Target, the UPF0102 protein A2907_02815 from the Parcubacteria group: MDNITTGKYGENLATEFLMKKGYRILERNFKKPWGELDIIAEHGSDIIFIEVKTQNKDNRFFIKPEENITPFKKKQLIKSAGGYLAFKRRLDNKWRIDVIAVELSVGGISDIRHIENAVTE

Starting binder, a nanobody, numbered sequentially along its chain: QVQLQESGGGLVQAGGSLRLSCAASGSISSILLMGWYRQAPGKEREFVAAILDGAFTIYADSVKGRFTISRDNAKNTVYLQMNSLKPEDTAVYYCAVLLINNPGASYWGQGTQVTVSS

The two are predicted to dock like this:
């Protein structure tokens, strides 16, 4: 599975995982000139921005997906989240940025981890 | 708590200009976003413009090309230059600030009236 197909498959898995945890999915693949967000969800009155990191565990150069978030990417995620809240008039909602790490292997899903509040300044 | 002080509103004829200011003070840690919203009588509050990370700007379609948002980070102050004003720009304009350290840290000013006569 190539990187693009792996990422899309991982995002679908993360979406299903979130829905089973009682999250309501507001948007997927939100893109504007000022930012991008993989999954935007609501849980209670909170707005949750989810970055999905997927990797094949069988890849020779495997690095845990959550460890592959650079300081630059963190700043981009925070900027994108702020922009979304302003653009959608949701500034009064509590919000956070989570990471869902999806690890795949030869038989399918190896692991799914949900790291709440994983991206802060 | 964060306090927001707006100024610069007033009465202006259509085609005119106004510059709004909003200074943030108090327990400010890190400001993610400063922006402007407006509310006309009988309508819901709507987004006007925001500036993120001191540099990136977002505008509502209705004000693009006419309004310019800018920020003085040293003073924690945001400005809205409003040119080519139209009667439909008449509203109470609110300053808003969002802090990086969530949850729930958005702050709003008391608002300043902008009235554009035809």
């Amino acid at each position: 599975m190539d990187n693009i197909t792996t990422g899309k498959y991982g995002e679908n898995l993360a979406t299903e995982f979130l829905m089973k945890k009682g999250y309501r999915i507001l948007e997927r693949n939100f893109k504007k000139p000022w930012g991008e967000l993989d999954i935007i969800a609501e849980h209670g009155s909170d707005i949750i921005f989810i970055e999905v990191k997927t990797q094949n565990k069988d890849n020779r150069f495997f690095i845990k997906p959550e460890e592959n978030i650079t300081p630059f990417k963190k700043k981009q995620l925070i900027k994108s989240a702020g922009g979304y809240l302003a653009f959608k008039r949701r500034l009064d909602n509590k919000w956070r940025i989570d990471v869902i790490a999806v690890e795949l292997s030869v038989g399918g899903i190896s692991d799914i981890r949900h790291i709440e509040n994983a991206v802060t300044e | 708590q964060v306090q927001l002080q707006e100024s610069g509103g007033g009465l202006v004829q259509a085609g005119g200009s106004l510059r709004l200011s909003c200074a943030a003070s108090g327990s400010i840690s890190s400001i993610l976003l400063m922006g402007w919203y407006r509310q006309a009588p009988g309508k819901e509050r709507e987004f006007v413009a925001a500036i993120l990370d001191g540099a990136f700007t977002i505008y509502a379609d209705s004000v693009k090309g006419r309004f310019t948002i800018s920020r003085d980070n040293a003073k924690n102050t945001v400005y809205l230059q409003m040119n080519s004003l139209k009667p439909e720009d008449t509203a109470v304009y609110y300053c808003a600030v969002l802090l990086i350290n969530n949850p729930g840290a958005s702050y709003w000013g008391q608002g300043t009236q902008v009235t554009v006569s035809s």

The site comprised a target helix running through Ile78, Lys79, Gly82, Gly83 and Ala86, a loop including Leu91 and Asp92, and a strand carrying Trp95, with Trp34 and Glu121 nearby. The nanobody met it with all three CDR loops and part of its framework. All structures and binding outcomes here were computer predictions, not measurements.

Each round mutated the template, the best design so far, and was compared with it; mutations were carried forward only where stated. Mutated residues always belong to the binder, and the partners they touch to the target.

Round 1 tested Ser30Ala + Pro103Gly. Ser30 in CDR1 had hydrogen-bonded to Glu121, while Pro103 in CDR3 only grazed Lys94 and Trp95. The modelled interface was about as good as before. Ala30 held no steady contact, but Gly103 made a backbone hydrogen bond with Trp95. Proline lacks a backbone NH, so removing it may have allowed a bond that offset the lost one.

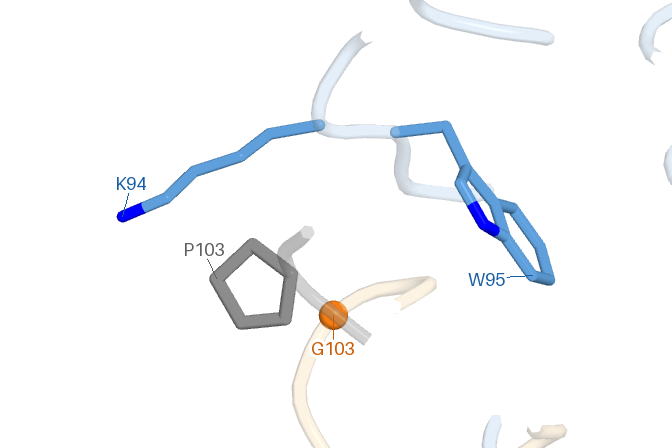
Pro103Gly beside target Lys94 and Trp95, with the old side chain gray, the new one orange and target residues blue. Here and below, any dashes link polar atoms that lie close in one sampled model; the text follows the consensus of the predictions, so the two can differ.

Round 2 combined Leu98Val + Leu99Tyr + Pro103Tyr in CDR3. Leu98 had rested against Leu91 and Trp95; Leu99 and Pro103 were marginal contacts. The variant was expected to be a weaker binder. Tyr103 hydrogen-bonded to Asn117 and Tyr99 stayed peripheral, but the shorter Val98 no longer reached Leu91. Binder Tyr37 and Arg45 also lost hydrogen bonds, suggesting a disturbed fit along the framework.

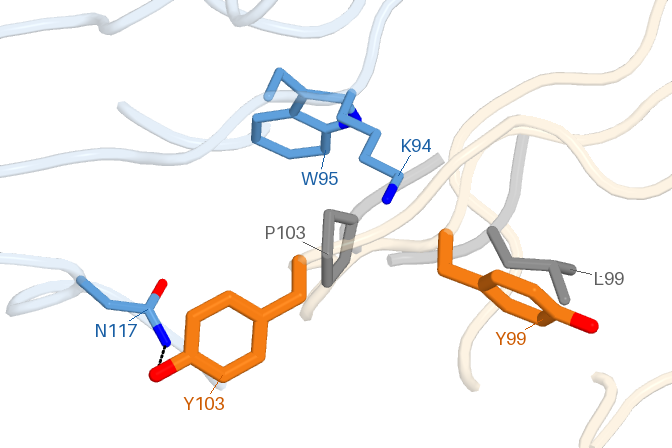
Pro103Tyr and Leu99Tyr with target Lys94, Trp95 and Asn117.

Round 3 paired Leu32Thr + Leu98Phe. Leu32 in CDR1 had lain against Ile78, Gly82 and Trp95, sharing that tryptophan with Leu98. The modelled interface deteriorated sharply, and the binder could not be placed reliably. Making one leucine smaller and polar and the other bulkier may have spoiled a close hydrophobic fit.

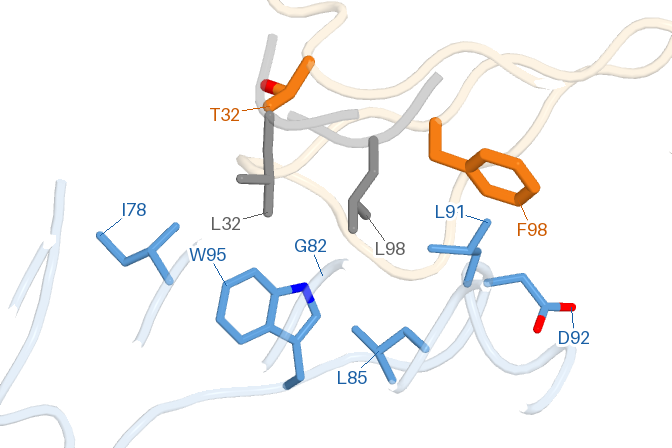
Leu98Phe and Leu32Thr among target Ile78, Gly82, Leu91 and Trp95.

Round 4 introduced Ile58Tyr + Ile100Leu. Ile58 in CDR2 had touched Trp34 and Gly83, and Ile100 had touched Glu121. The pair was expected to hurt. Tyr58 hydrogen-bonded to Trp34 and reached Ala86 and Phe87, while Leu100 met Ile78. However, the pose shifted, separating binder Leu32 from Trp95 and breaking binder Tyr37's bond to Ala86. The new contacts apparently did not repay the displacement.

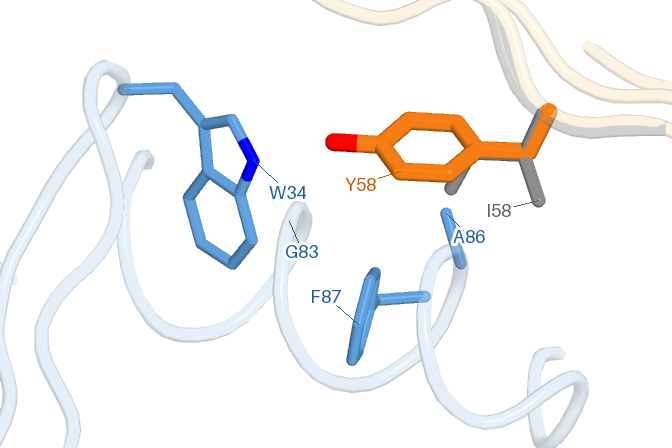
Ile58Tyr near target Trp34, Gly83, Ala86 and Phe87, with the old binder laid onto the new pose.

Round 5 tried Leu99Lys + Ile100Ser + Asn102Pro. Leu99 had brushed Trp95, Ile100 had met Glu121, and Asn102 had no regular partner. Predicted binding was essentially unchanged. None of the new residues engaged the target firmly, which probably explained the tolerance.

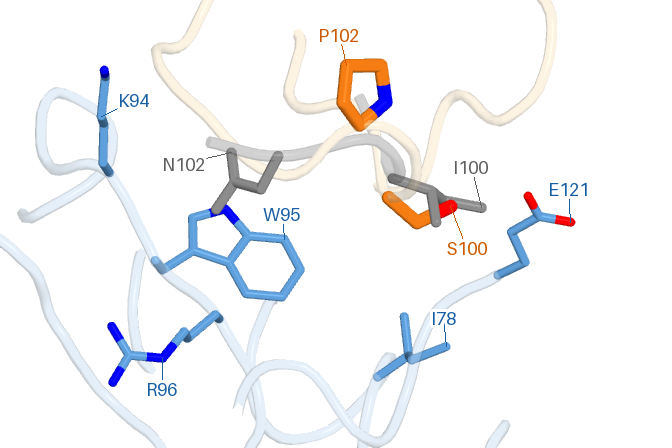
Ile100Ser and Asn102Pro near target Ile78, Trp95, Arg96 and Glu121.

Round 6 made Ser30Asn + Leu98Tyr + Ile100Lys, altering both contacts with Glu121 and the leucine against Leu91 and Trp95. A weaker binder was expected, and no dependable pose emerged. As in round 3, an aromatic ring at 98 accompanied this uncertainty, hinting at limited room, although neither round isolated it.

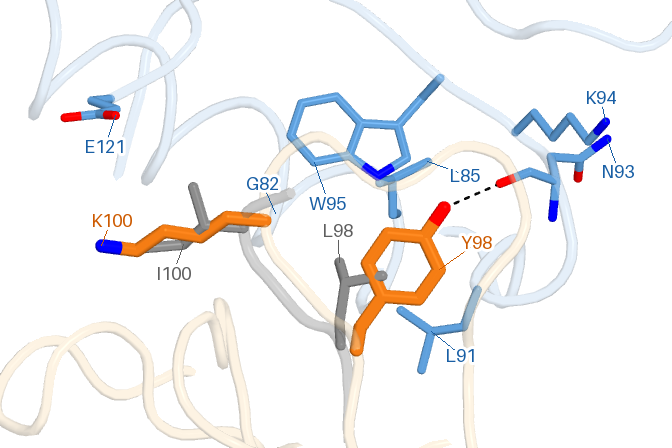
Leu98Tyr and Ile100Lys with target Leu91, Trp95 and Glu121.

Round 7 applied Ile100Arg + Asn102Trp + Pro103Gln to the CDR3 stretch that had touched Glu121 and skimmed Lys94 and Trp95. The modelled interface held level. Arg100 still lay against Glu121, Trp102 reached Trp95 and Thr120, and Gln103 remained marginal. Binder Ser30 lost its bond to Glu121, perhaps cancelling any benefit from the large ring.

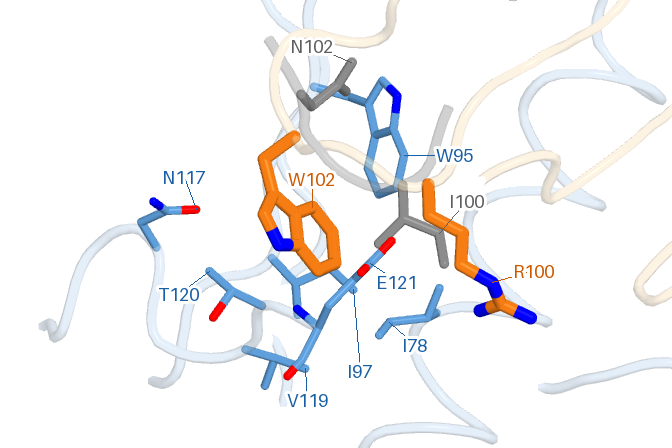
Asn102Trp and Ile100Arg near target Trp95, Thr120 and Glu121.

Round 8 brought together Ile100Ser + Pro103Asn + Ser106Ala. Ile100 had met Glu121, Pro103 had skirted Lys94 and Trp95, and Ser106 had hydrogen-bonded to Asp92 and the Leu91 backbone. The variant was expected to be a stronger binder and became the template. Ser100 made little contact, but Asn103 and Ala106 formed backbone-to-backbone hydrogen bonds with Trp95 and Leu91, respectively, and binder Gly104 also bonded to Trp95. CDR3 seemed to gain by pairing its main chain with the target's, though no single mutation could be credited.

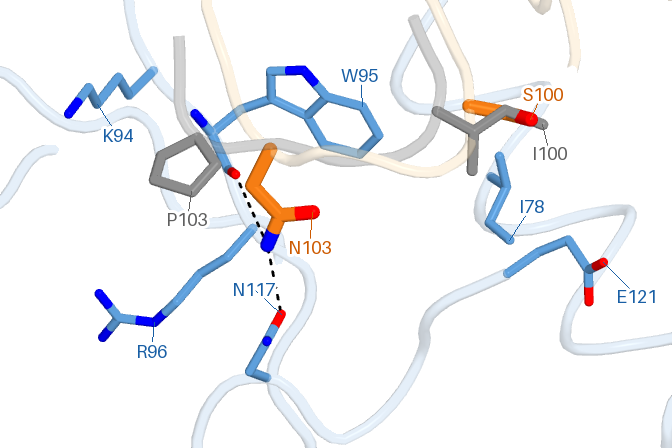
Pro103Asn and Ile100Ser with target Lys94, Trp95, Asn117 and Glu121.

Round 9 tested Asn102Pro + Gly104Thr. Asn102 had only brushed Trp95, to which Gly104 was bonded through its backbone. The modelled interface improved, and both mutations joined the template. Thr104 kept the bond, while Pro102 settled against Trp95, Arg96 and Thr120. The same proline had found no partner in round 5, so its contacts probably depended on the surrounding loop. Both mutations may also have stiffened CDR3.

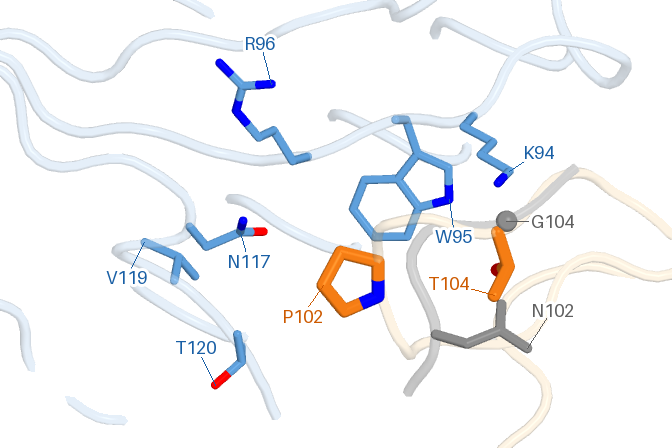
Asn102Pro and Gly104Thr beside target Trp95, Arg96 and Thr120.

Round 10 made Asn101Arg + Pro102Arg + Thr104Gly. Asn101 had been marginal, Pro102 had contacted Trp95, Arg96 and Thr120, and Thr104 had bonded to Trp95. These changes were expected to hurt. Gly104 preserved the backbone bond, but neither arginine made more than a glancing contact. Lost packing at 102 and a looser loop were plausible causes.

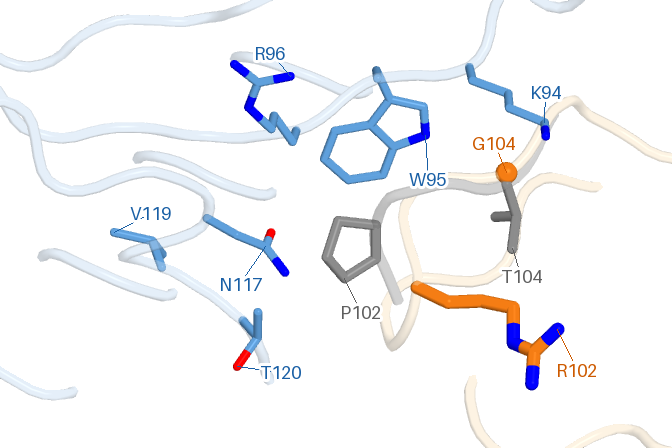
Pro102Arg and Thr104Gly beside target Trp95, Arg96 and Thr120.

Round 11 turned to Leu32Ile + Leu52Thr. Leu32 had touched Ile78 and Gly82, while Leu52 in CDR2 spanned Trp34, Lys79, Gly82 and Gly83. The modelled interface deteriorated. Ile32 retained only Ile78, and Thr52 had no lasting contact. Glycines leave a helix face open for a partner's side chains, and these replacements apparently covered it less well.

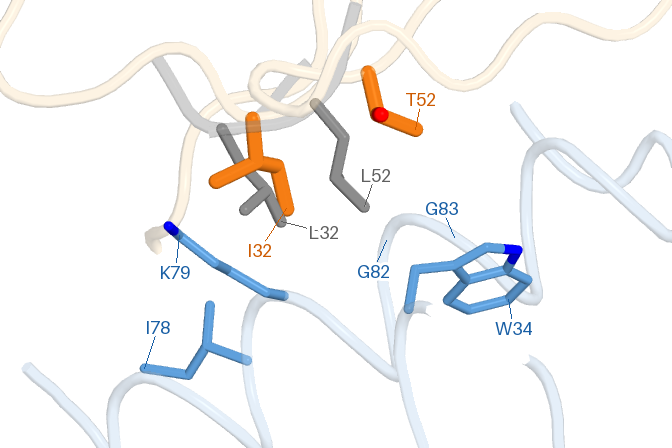
Leu32Ile and Leu52Thr facing target Ile78, Lys79, Gly82 and Gly83.

Round 12 paired Phe56Trp + Pro102Ile. Phe56 in CDR2 had leaned on Trp34, and Pro102 on Trp95, Arg96 and Thr120. The result was expected to be a weaker binder. Yet Trp56 added Pro33, and Ile102 kept the proline's partners, so the contacts did not explain the decline.

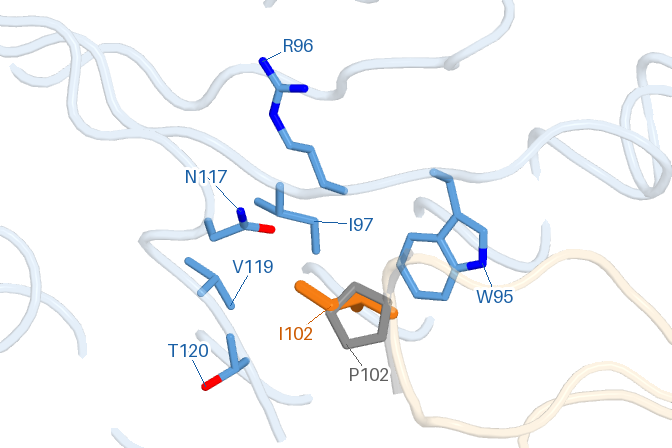
Pro102Ile with target Trp95, Arg96 and Thr120.

Round 13 tried Ser30Tyr + Thr104Trp. In this template Ser30 had hydrogen-bonded to Glu121, and Thr104 to Trp95. The mutations were expected to hurt. Tyr30 found no stable partner, and Trp104 traded the backbone bond for contact with Ile78 and Trp95. Binder Leu32 and Leu52 both left Gly82, suggesting that the added bulk disturbed the fit against the helix.

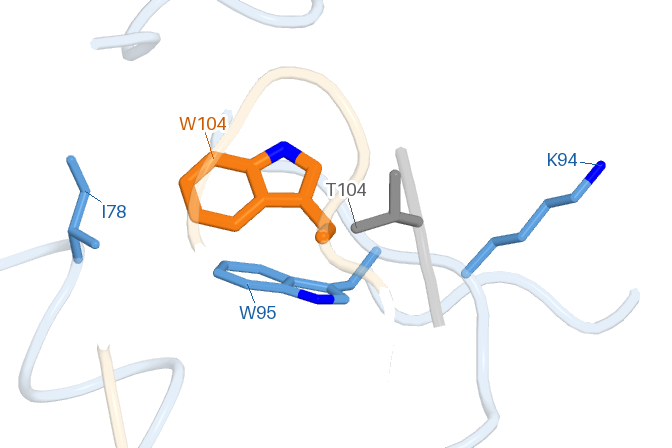
Thr104Trp near target Ile78, Lys94 and Trp95.

Round 14 combined Leu52Val + Asn103Gly. Leu52 had covered Trp34 and the helix, while Asn103 bonded to Asn117 and the Trp95 backbone. The modelled interface stayed about the same, so the template stood. Val52 touched only Lys79, but binder Leu33 and Ile58 picked up Gly82 and Gly83, possibly compensating. Gly103 kept the backbone bond, suggesting that the link to Asn117 was dispensable.

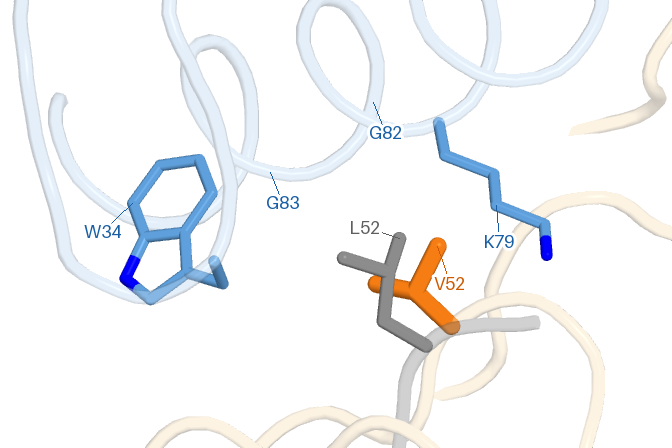
Leu52Val facing target Trp34, Lys79, Gly82 and Gly83.

Round 15 introduced Asp53Glu + Asn103Asp. Asp53 in CDR2 had grazed Lys79, and Asn103 had bonded to Trp95 and Asn117. The modelled interface deteriorated. Glu53 formed a salt bridge with Lys75 but sat close to Glu121; Asp103 kept the backbone bond, lost Asn117 and lay near Asp46. Repulsion between these acidic groups probably outweighed the salt bridge.

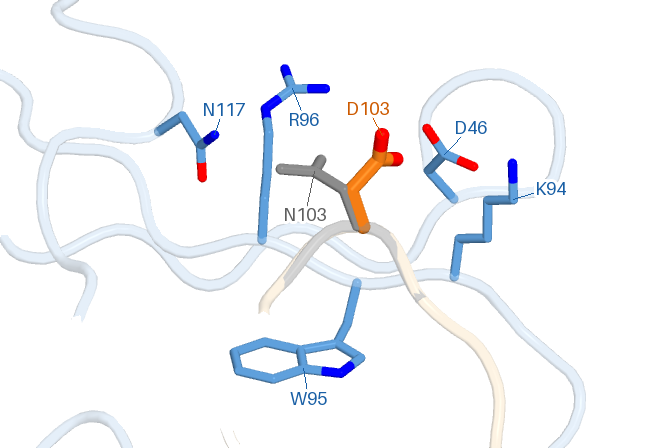
Asn103Asp with target Asp46, Trp95 and Asn117.

Round 16 tested Thr104Val + Ala105His. Thr104 had made its backbone bond to Trp95, and Ala105 had rested on Asp92. The variant was expected to bind more weakly. Val104 kept the bond and His105 added Lys94, but binder Leu52 lost Gly82 and Gly83. That distant loss may have mattered, though the local contacts offered no explanation.

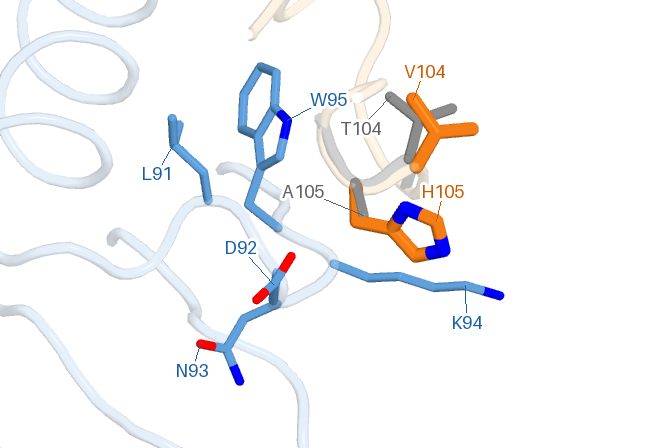
Ala105His and Thr104Val beside target Asp92, Lys94 and Trp95.

Round 17 made Phe56Thr + Ala105Thr, replacing residues that had touched Trp34 and Asp92, respectively. The pair was expected to help and was carried into the template. Thr56 retained Trp34 and both touched and hydrogen-bonded to Lys79. Thr105 extended across Asp92, Asn93 and Lys94, although binder Thr104 lost its bond to Trp95. Threonine, compact and carrying both a methyl and a hydroxyl, seemed suited to these partly polar surfaces; either mutation could have driven the gain.

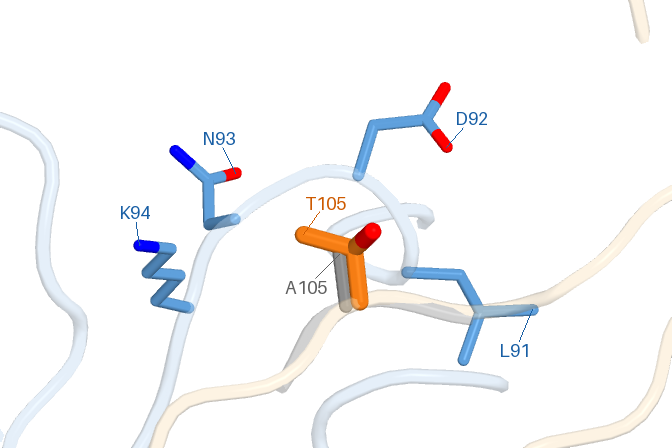
Ala105Thr along target Leu91, Asp92, Asn93 and Lys94.

Round 18 tried Leu52Arg + Ser100Asn. Leu52 had lain over Lys79, Gly82 and Gly83, while Ser100 skimmed Trp95. The modelled interface deteriorated. Asn100 stayed peripheral. Arg52 hydrogen-bonded to the backbones of Trp34 and Lys79 but abandoned the glycines, and binder Thr56 lost Lys79. The new polar contacts were apparently a poor exchange, even with binder Asp53 gaining a salt bridge to Lys79.

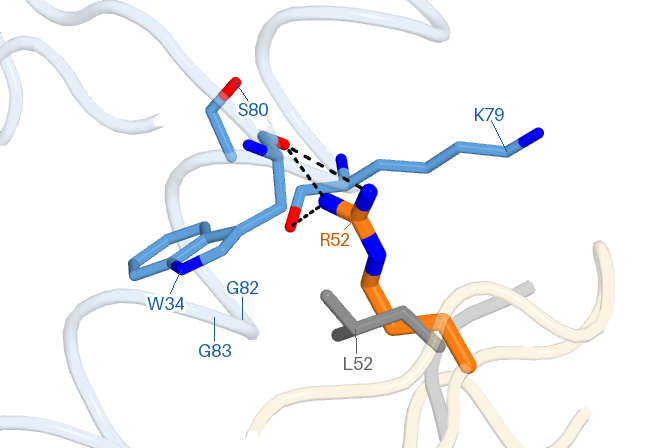
Leu52Arg near target Trp34, Lys79, Gly82 and Gly83.

Round 19 combined Leu52Tyr + Leu98Ala + Leu99Phe. Leu52 had covered the helix, Leu98 had pressed against Leu91, and Leu99 had brushed Trp95. A weaker binder was expected. Tyr52 hydrogen-bonded to the Lys79 and Gly83 backbones but no longer nestled against the glycines. Ala98 scarcely reached Leu91, and Phe99 remained marginal. Reduced nonpolar packing at 52 and 98 was a likely cause.

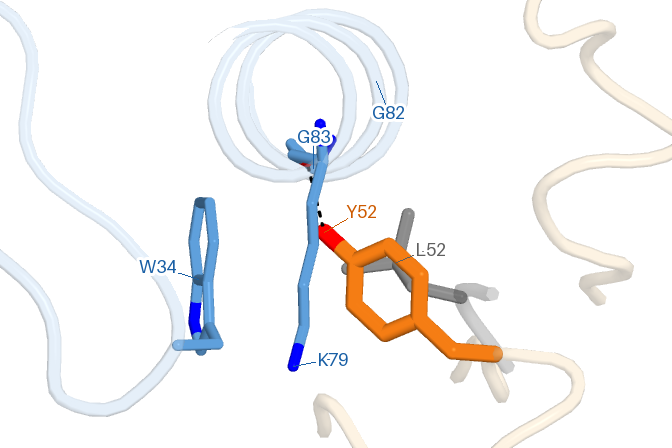
Leu52Tyr near target Trp34, Lys79, Gly82 and Gly83.

The best design overall came from round 17 and carried Phe56Thr + Ile100Ser + Asn102Pro + Pro103Asn + Gly104Thr + Ala105Thr + Ser106Ala. Its interface was modelled with confidence, and it was expected to be a much stronger binder than the starting nanobody.

Final sequence: QVQLQESGGGLVQAGGSLRLSCAASGSISSILLMGWYRQAPGKEREFVAAILDGATTIYADSVKGRFTISRDNAKNTVYLQMNSLKPEDTAVYYCAVLLSNPNTTAYWGQGTQVTVSS

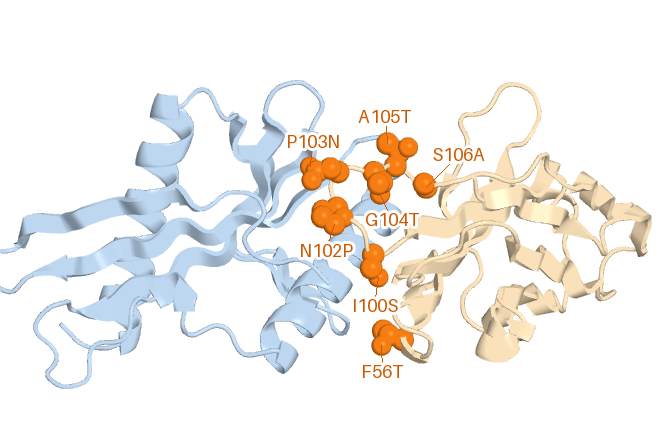
The final complex, with the target pale blue, the binder pale orange and side chains that differ from the start as orange spheres.

Against this target, the predictions favored medium-sized nonpolar side chains at the core: binder Leu32 and Leu52 over the helix around Gly82, and Leu98 against target Leu91. Valine was tolerated at 52, but every variant altering 32 or 98 fared worse, always alongside other mutations. Binder Tyr37, Phe47 and Trp108 supplied framework contacts around target Ala86, Leu91 and Asp92, and Ile58 met Trp34.

They also favored a CDR3 whose backbone bonded to target Trp95 and Leu91, with proline at 102, asparagine or glycine at 103, threonine at 104 and alanine at 106. Compact, polar threonines suited 56 and 105, while 99 and 100 offered little contact. The changes to avoid appeared to be large rings at 52, 58, 98 or 104, polar replacements at 52, and acidic groups near the target's Asp46 or Glu121. Added contacts were seldom expected to help when they displaced the packing against the helix.